# Side-chain replacements in a minibinder against a NUDIX protein

The target was a NUDIX domain-containing protein from Actinomycetota, possibly represented by just one domain. Its binding site comprised an exposed strand edge, neighbouring aromatic side chains, a helical segment and several loops.

Target sequence: MRARVGALARPQETALVPCVPRHLRRLPDVQRRPRRDAAGLNRTGDRHAVGTEPIPRLRPAVRGLVVDHDDRLLLVRLVFGARAWWVLPGGGIDEGESEMDALRRELLEEVGLDAADIGAMVWRREHVFDMVDALTGVAWDGQRESVFLVRCVAFEPAPAMSAEQLRAENLHEHRWWTLDEIESYPGDDFFAPRDLAVHARRVLGGDPPTEAILIVQRD

Starting 67-residue minibinder: MTAEEWRAKLKLLMVVPLPDGSSFLYVKTIAGEDYILSEETARAIKAGNGGKLTADAVARVLAELTA

Predicted structure:
């Protein structure tokens, strides 16, 4: 897989939260996002009350497990108030966008990676939590993230979004992490998913799973 | 600012869960400003709506922002 450095990109959501950067503030060179109003959601997020417990309405999103030749992961730091999460780069899928198109757009926007070749889906994460997109009024019960393997040569992130645009999307930093650094991290930041390094080792090891892993987290 | 004016400026409302089982209520405006709302409001939303961000929960958020 070959990658090249582009311009700024926009933030990721963690175990916590989708980003809402796709409304009116489009990057000049990036496809403008239609609103994720009720109509945009209904095609992919079937919700209905069945039995004793309703099915959560999960916002569809994509992320890249961006890995260099030394098995370091490129993560982005999302900040919400005084707390922060290191997460895989990616974000919500725009109306009319395929998962692949969304992932290529997000990687270019958030880290400046022009990823021509994207590998297999390595896991899908369903994370239940509460959010409202106040621009559209859509309430979500969480996020469903499809995560794809993206191998590349290590590079210095150069997001397509400006620093101001990234902060507006809660993205404050980029860093290449070894798996050992993630597992032994002594600070106060979180990682998402919680067992990120464990999942990454399974995918990157000598006997990787043949099908994508399903990760379910309910908060 | 009035509740209507606040509503026009809001971008995102979110109950942010923490690993210890607690949570906080986060608000971001279109202009990029963010706010952590009071524990009282967060508890009222959790108690009244089961933690769901409903129209009633949004109204509570707006009430605090306008106070």
């Amino acid at each position: 897989m070959r990658a090249r450095v582009g311009a700024l990109a926009r933030p990721q959501e963690t175990a916590l939260v989708p980003c809402v950067p796709r409304h009116l503030r489009r990057l000049p060179d990036v496809q403008r996002r239609p609103r994720r109003d009720a109509a945009g959601l209904n095609r992919t997020g079937d919700r209905h009350a069945v039995g004793t417990e309703p099915i959560p309405r999960l916002r569809p999103a994509v992320r890249g497990l961006v890995v260099d030749h030394d098995d370091r992961l490129l993560l982005v730091r999302l900040v919400f108030g005084a707390r922060a999460w290191w997460v895989l780069p990616g974000g919500g899928i725009d109306e009319g966008e395929s998962e692949m198109d969304a992932l290529r757009r997000e990687l270019l926007e958030e880290v400046g990676l022009d990823a021509a070749d994207i590998g297999a889906m390595v896991w899908r994460r369903e994370h239940v939590f509460d959010m409202v997109d106040a621009l559209t009024g859509v309430a979500w019960d969480g996020q469903r993230e499809s995560v794809f393997l993206v191998r590349c040569v290590a590079f210095e992130p150069a997001p397509a979004m400006s620093a101001e645009q990234l902060r507006a999307e809660n993205l404050h930093e980029h860093r290449w992490w070894t798996l050992d650094e993630i597992e032994s991290y002594p600070g106060d930041d979180f990682f998402a998913p919680r067992d990120l390094a464990v999942h990454a080792r399974r995918v990157l090891g000598g006997d990787p799973p043949t099908e994508a892993i399903l990760i379910v987290q309910r908060d | 600012m009035t509740a209507e004016e606040w509503r026009a400026k809001l971008k995102l409302l979110m109950v942010v869960p923490l690993p210890d089982g607690s949570s906080f209520l986060y608000v971001k405006t279109i202009a990029g400003e963010d706010y952590i709302l009071s524990e009282e409001t967060a508890r009222a939303i959790k108690a009244g709506n089961g933690g769901k961000l409903t129209a009633d929960a949004v109204a509570r958020v707006l009430a605090e922002l306008t106070a």

All structures and binding outcomes were computed, and none was tested by experiment.

In the starting model, binder Lys11, Leu13 and Val15 paired through backbone hydrogen bonds with target Ala134, Val132 and Asp130. This design served as the first lead, and each mutant was built from and compared with the current lead.

## 1. L12V and K28R

With L12V and K28R, computed binding went down sharply. Leu12, on the binder's first strand, had grazed target Met131, Val132 and Ala134, while Lys28, on its second, had rested against target Ala168 and Asn170. Both replacements conserved chemical class but altered shape. The mutant could not be placed reliably, and their effects could not be separated.

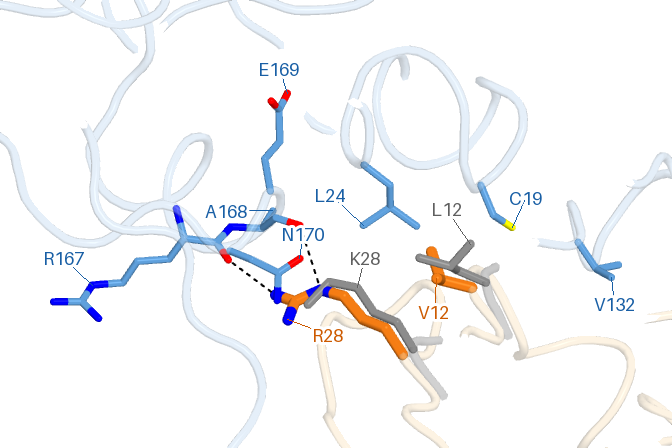
L12V and K28R are shown with target Val132, Ala168 and Asn170, with old side chains gray, new ones orange and target residues blue. Only one of the repeated predictions is pictured each time, with dashes for its possible hydrogen bonds; some don't hold up in repeat predictions, and the text doesn't count them.

## 2. K11R and K28R

The mutant carrying K11R and K28R was less likely to bind, by the model. Binder Lys11, on the first strand, had combined its backbone bond to target Ala134 with a salt bridge to target Glu169. Arginine kept the charge at both positions, yet no dependable pose emerged. The recurrence of K28R suggested that its broader tip suited the site poorly, although it was not tested alone.

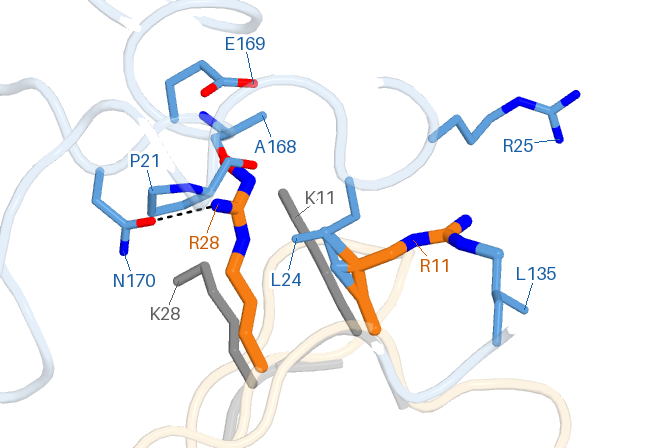
K11R and K28R are shown with target Leu135, Ala168, Glu169 and Asn170.

## 3. L13Y and K52R

After L13Y and K52R, the modelled interface deteriorated. Tyr13, on the binder's first strand, kept the backbone bond to target Val132 and added packing against it. In a binder loop, however, Arg52 lost the hydrogen bond to target Asp130 and the salt bridge to target Asp141 that lysine had made. The pose shifted, and packing lost at target Phe129, Arg83 and Asp130 may also have contributed.

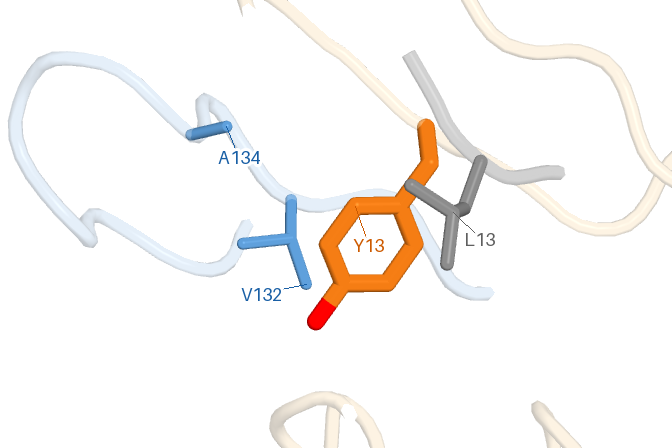
L13Y is shown with target Val132 and Ala134.

## 4. F24I

F24I, on the binder's second strand, greatly improved the modelled interface and became the current lead. Phe24 had lain against target Arg83 and Trp85, whereas Ile24 only brushed target Phe80.

As the binder resettled, its Arg7 hydrogen-bonded to the backbone of target Ala134, its Leu13 packed against target Val132, and its Lys46 formed a salt bridge with target Asp130. Binder Met14 left target Met131, and binder Lys52 lost its polar contacts. The benefit probably came from this rearrangement, since isoleucine itself contributed little contact.

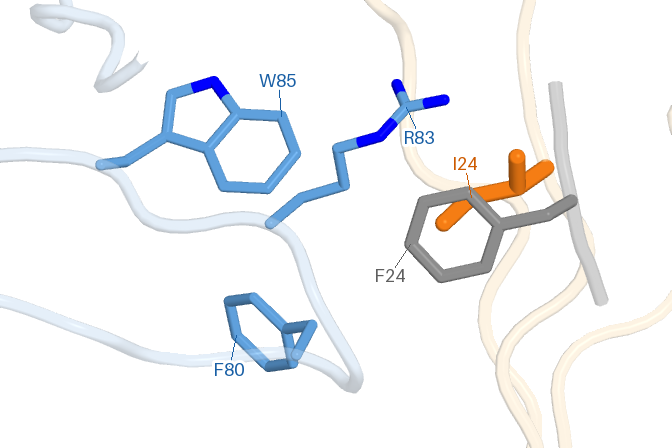
F24I is shown with target Phe80, Arg83 and Trp85.

## 5. P17K and I36E

Combining P17K with I36E lowered computed binding substantially. On the binder's first strand, Lys17 retained proline's contact with target Asp219 but not with Phe129. On its third, Glu36 exchanged packing at target Gly81 for a salt bridge with target Arg83. The shifted pose cost binder Arg7 its hydrogen bond and binder Leu13 and Val16 their packing, losses that apparently outweighed the new charge pair.

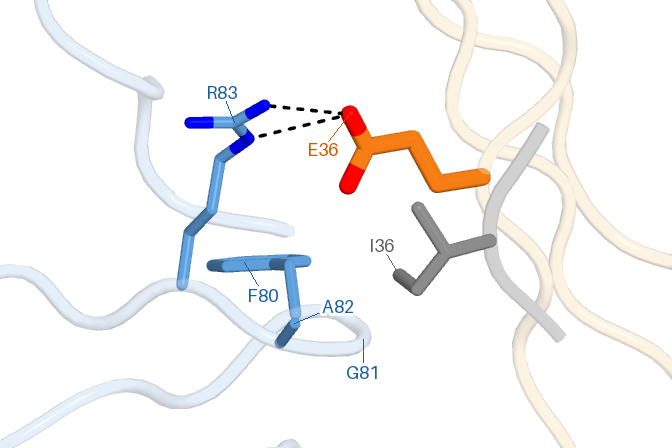
I36E is shown with target Phe80, Gly81, Ala82 and Arg83.

## 6. A31E and D34E

Computed binding went up with A31E and D34E, and both were carried forward. Binder loop position 31 had no stable target contact before or after. On the binder's third strand, Asp34 had grazed target Gly81, and the longer Glu34 also reached lightly toward target Val79 and Asn170. The pose moved, loosening binder Ile36 from target Gly81. These marginal contacts did not explain the gain.

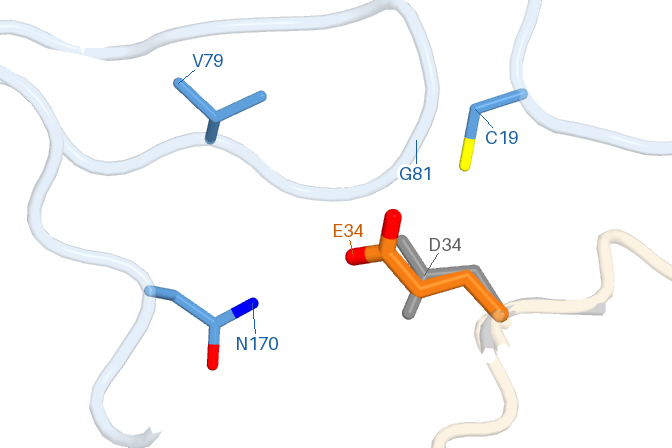
D34E is shown with target Val79, Gly81 and Asn170, with the old binder overlaid on the new pose.

## 7. L13K and E34H

L13K with E34H made the design far less likely to bind, by the model. Binder Leu13 had both paired with and packed against target Val132, while binder Glu34 had sat at the rim of the interface. No reliable pose was obtained. A charge at the hydrophobic strand contact was a plausible cause, but an effect of the histidine could not be excluded.

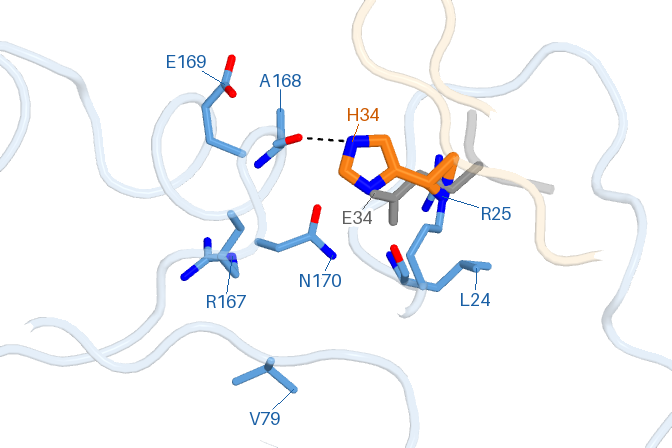
E34H is shown with target Val79, Ala168, Glu169 and Asn170.

## 8. K28N

K28N alone caused a large drop in computed binding. In the current lead, binder Lys28 donated hydrogen bonds to target Asn170 and to the backbone of target Arg167 and Ala168. Asparagine is shorter and neutral, so it probably could not reach and satisfy these acceptors at the helix end. The mutant's placement was uncertain.

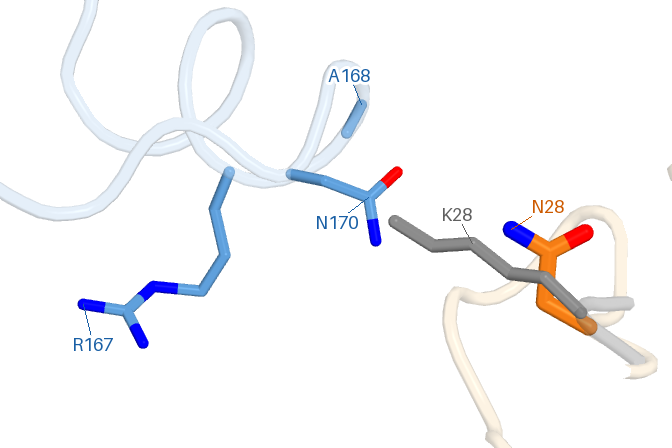
K28N is overlaid on the earlier design's pose beside target Arg167, Ala168 and Asn170.

## 9. Y26E

With Y26E, the modelled interface deteriorated severely. Tyr26, on the binder's second strand, had set its ring against target Phe80 and hydrogen-bonded to target Asn170. Glutamate removed the aromatic surface and would have brought a negative charge beside a hydrophobic residue, which may explain why no trustworthy pose was found.

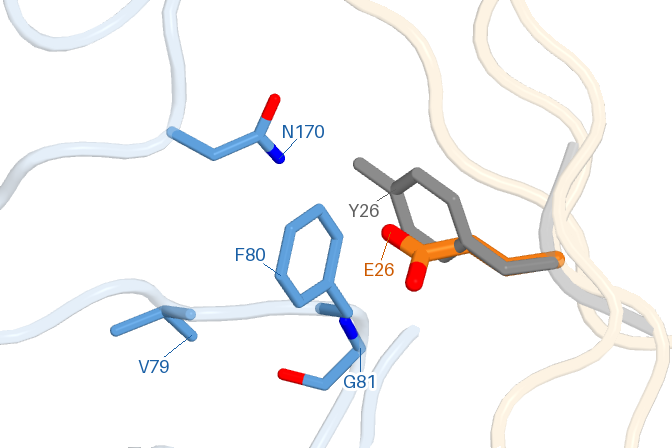
Y26E is overlaid on the earlier design's pose beside target Val79, Phe80, Gly81 and Asn170.

## 10. L62S

The L62S mutant was much less likely to bind, by the model, and lacked a well-defined pose. Leu62, in the binder's third helix, had made no persistent target contact, so the interface offered no explanation. A small polar serine may instead have weakened the hydrophobic packing that supported the binder's fold.

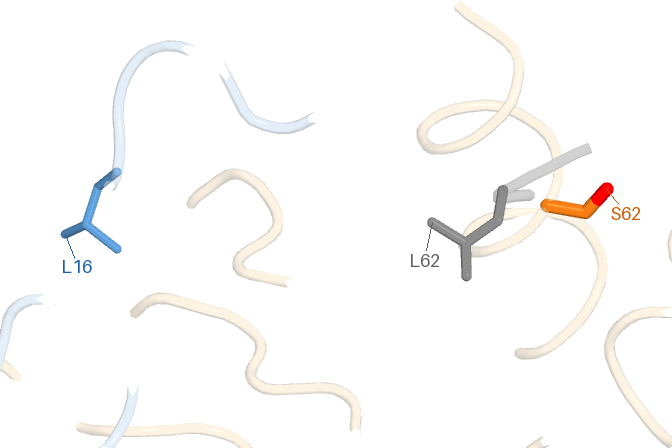
L62S is shown with target Leu16.

## 11. I36E and S38D

I36E and S38D left computed binding essentially unchanged, and neither was retained. Binder Glu36 replaced the faint contacts of isoleucine with a salt bridge to target Arg83, while binder loop position 38 still had no stable partner. In the shifted pose, binder Pro17 left target Phe129 and binder Leu18 left target Trp85, possibly cancelling any benefit.

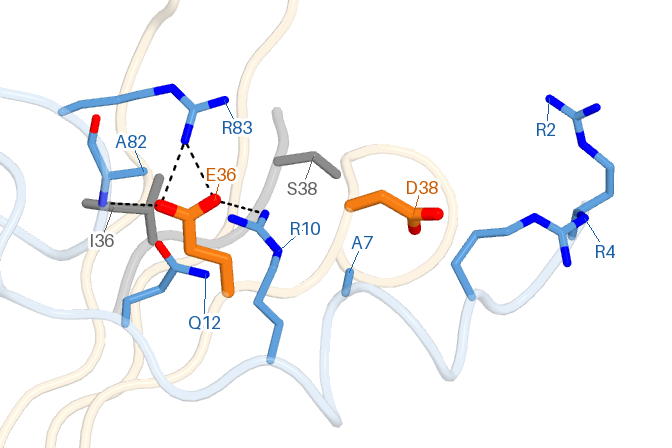
I36E and S38D are shown with target Arg10, Gln12, Ala82 and Arg83.

## 12. L37I

The modelled interface was about as good after L37I, and the current lead was kept. On the binder's third strand, Ile37 brushed target Ala7, where leucine had made no lasting contact. Packing was gained at target Arg83 and Leu8 and lost at target Phe129, Trp85 and Phe190, in what appeared to be an even exchange.

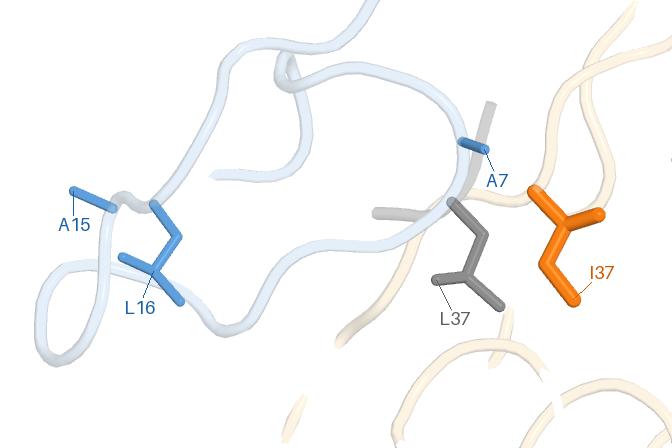
L37I is shown with target Ala7, Ala15 and Leu16.

## 13. P17K and I24Y

P17K together with I24Y improved the modelled interface, and this mutant became the current lead. Binder Lys17 preserved proline's packing against target Phe129 and Asp219 and added hydrogen bonds to the backbone of target Val128 and Arg218. Binder Ile24 had by then lost stable contact, whereas Tyr24 lay against target Arg83 and hydrogen-bonded to the backbone of target Phe80. As the pose adjusted, binder Leu18 reached target Phe190.

Both new side chains could donate hydrogen bonds to exposed backbone, a plausible source of the gain, but neither could be credited alone. The contrast with mutant 5 suggested that the effect of Lys17 depended on the surrounding sequence.

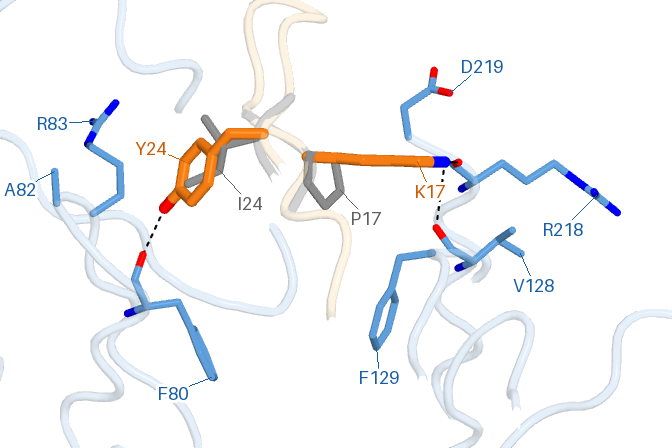
P17K and I24Y are shown with target Phe80, Arg83, Val128, Phe129, Arg218 and Asp219, with the old binder overlaid on the new pose.

## 14. T41L and G51I

Following T41L and G51I, computed binding went down. Neither Thr41, in the binder's second helix, nor Gly51, in a binder loop, had engaged the target steadily. Of the larger hydrophobic replacements, only Leu41 made a glancing contact, with target Leu8. The pose shifted, but the contacts did not account for the decline.

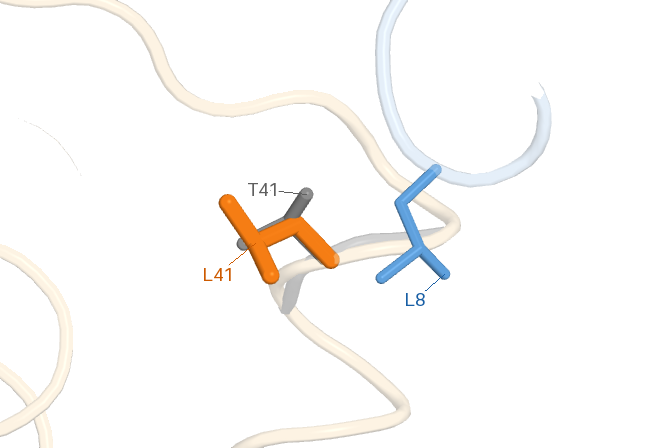
T41L is shown with target Leu8, with the old binder overlaid on the new pose.

## 15. L12V and T41Y

L12V with T41Y left the design less likely to bind, by the model. Binder Leu12 had packed against target Met131, whereas the shorter valine only skimmed target Val132 and Ala134. Binder Tyr41 found no stable partner. The pose moved, removing hydrogen bonds from binder Lys11 to target Ala168 and from binder Lys28 to target Arg167, and separating binder Tyr26 from target Gly81. Lost reach at position 12 would also fit mutant 1, but L12V was never isolated.

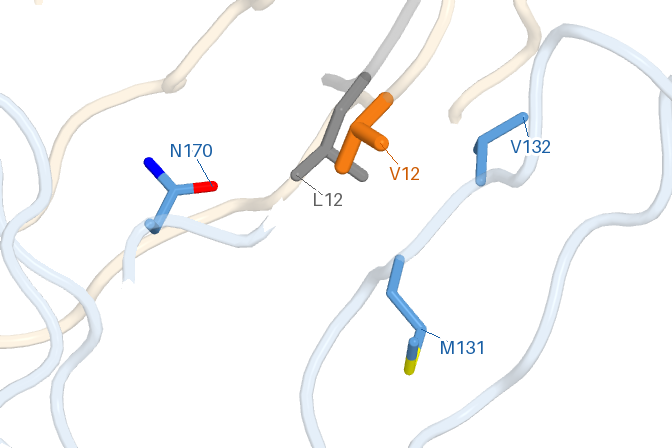
L12V is shown with target Met131, Val132 and Asn170.

## Final design and target preferences

Mutant 13 was the best design overall, with computed binding far above that of the start. It carried P17K, A31E, D34E and F24Y, the last reached by way of isoleucine.

Final sequence: MTAEEWRAKLKLLMVVKLPDGSSYLYVKTIEGEEYILSEETARAIKAGNGGKLTADAVARVLAELTA

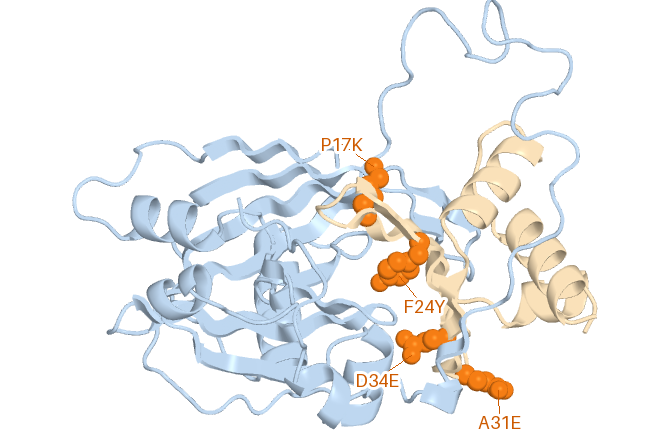
The final complex is shown with the target pale blue, the binder pale orange and the side chains that differ from the start as orange spheres.

The predictions favored a binder strand paired through positions 11, 13 and 15 with target Ala134, Val132 and Asp130. Hydrophobic binder residues at 12 to 16, 18 and 19 covered the adjoining surface, including target Met131, Val132, Phe80, Phe129, Trp85 and Phe190. Around this core, the preferred binder side chains combined packing with hydrogen bonding: tyrosine at 26 and lysine at 28, each supported by a single replacement, and Lys17 and Tyr24, supported as a pair. Binder Arg7 and Lys46 added polar contacts, while its glutamates at 31 and 34 were jointly favored for unclear reasons.

The predictions argued against shortening binder Lys28 to asparagine, making position 26 acidic, or replacing Leu62 with serine. On less direct evidence, they also disfavored arginine at 28, valine at 12, and lysine or tyrosine at 13. A salt bridge to target Arg83 brought no predicted gain in either mutant that formed it, both of which lost packing along the binder's first strand.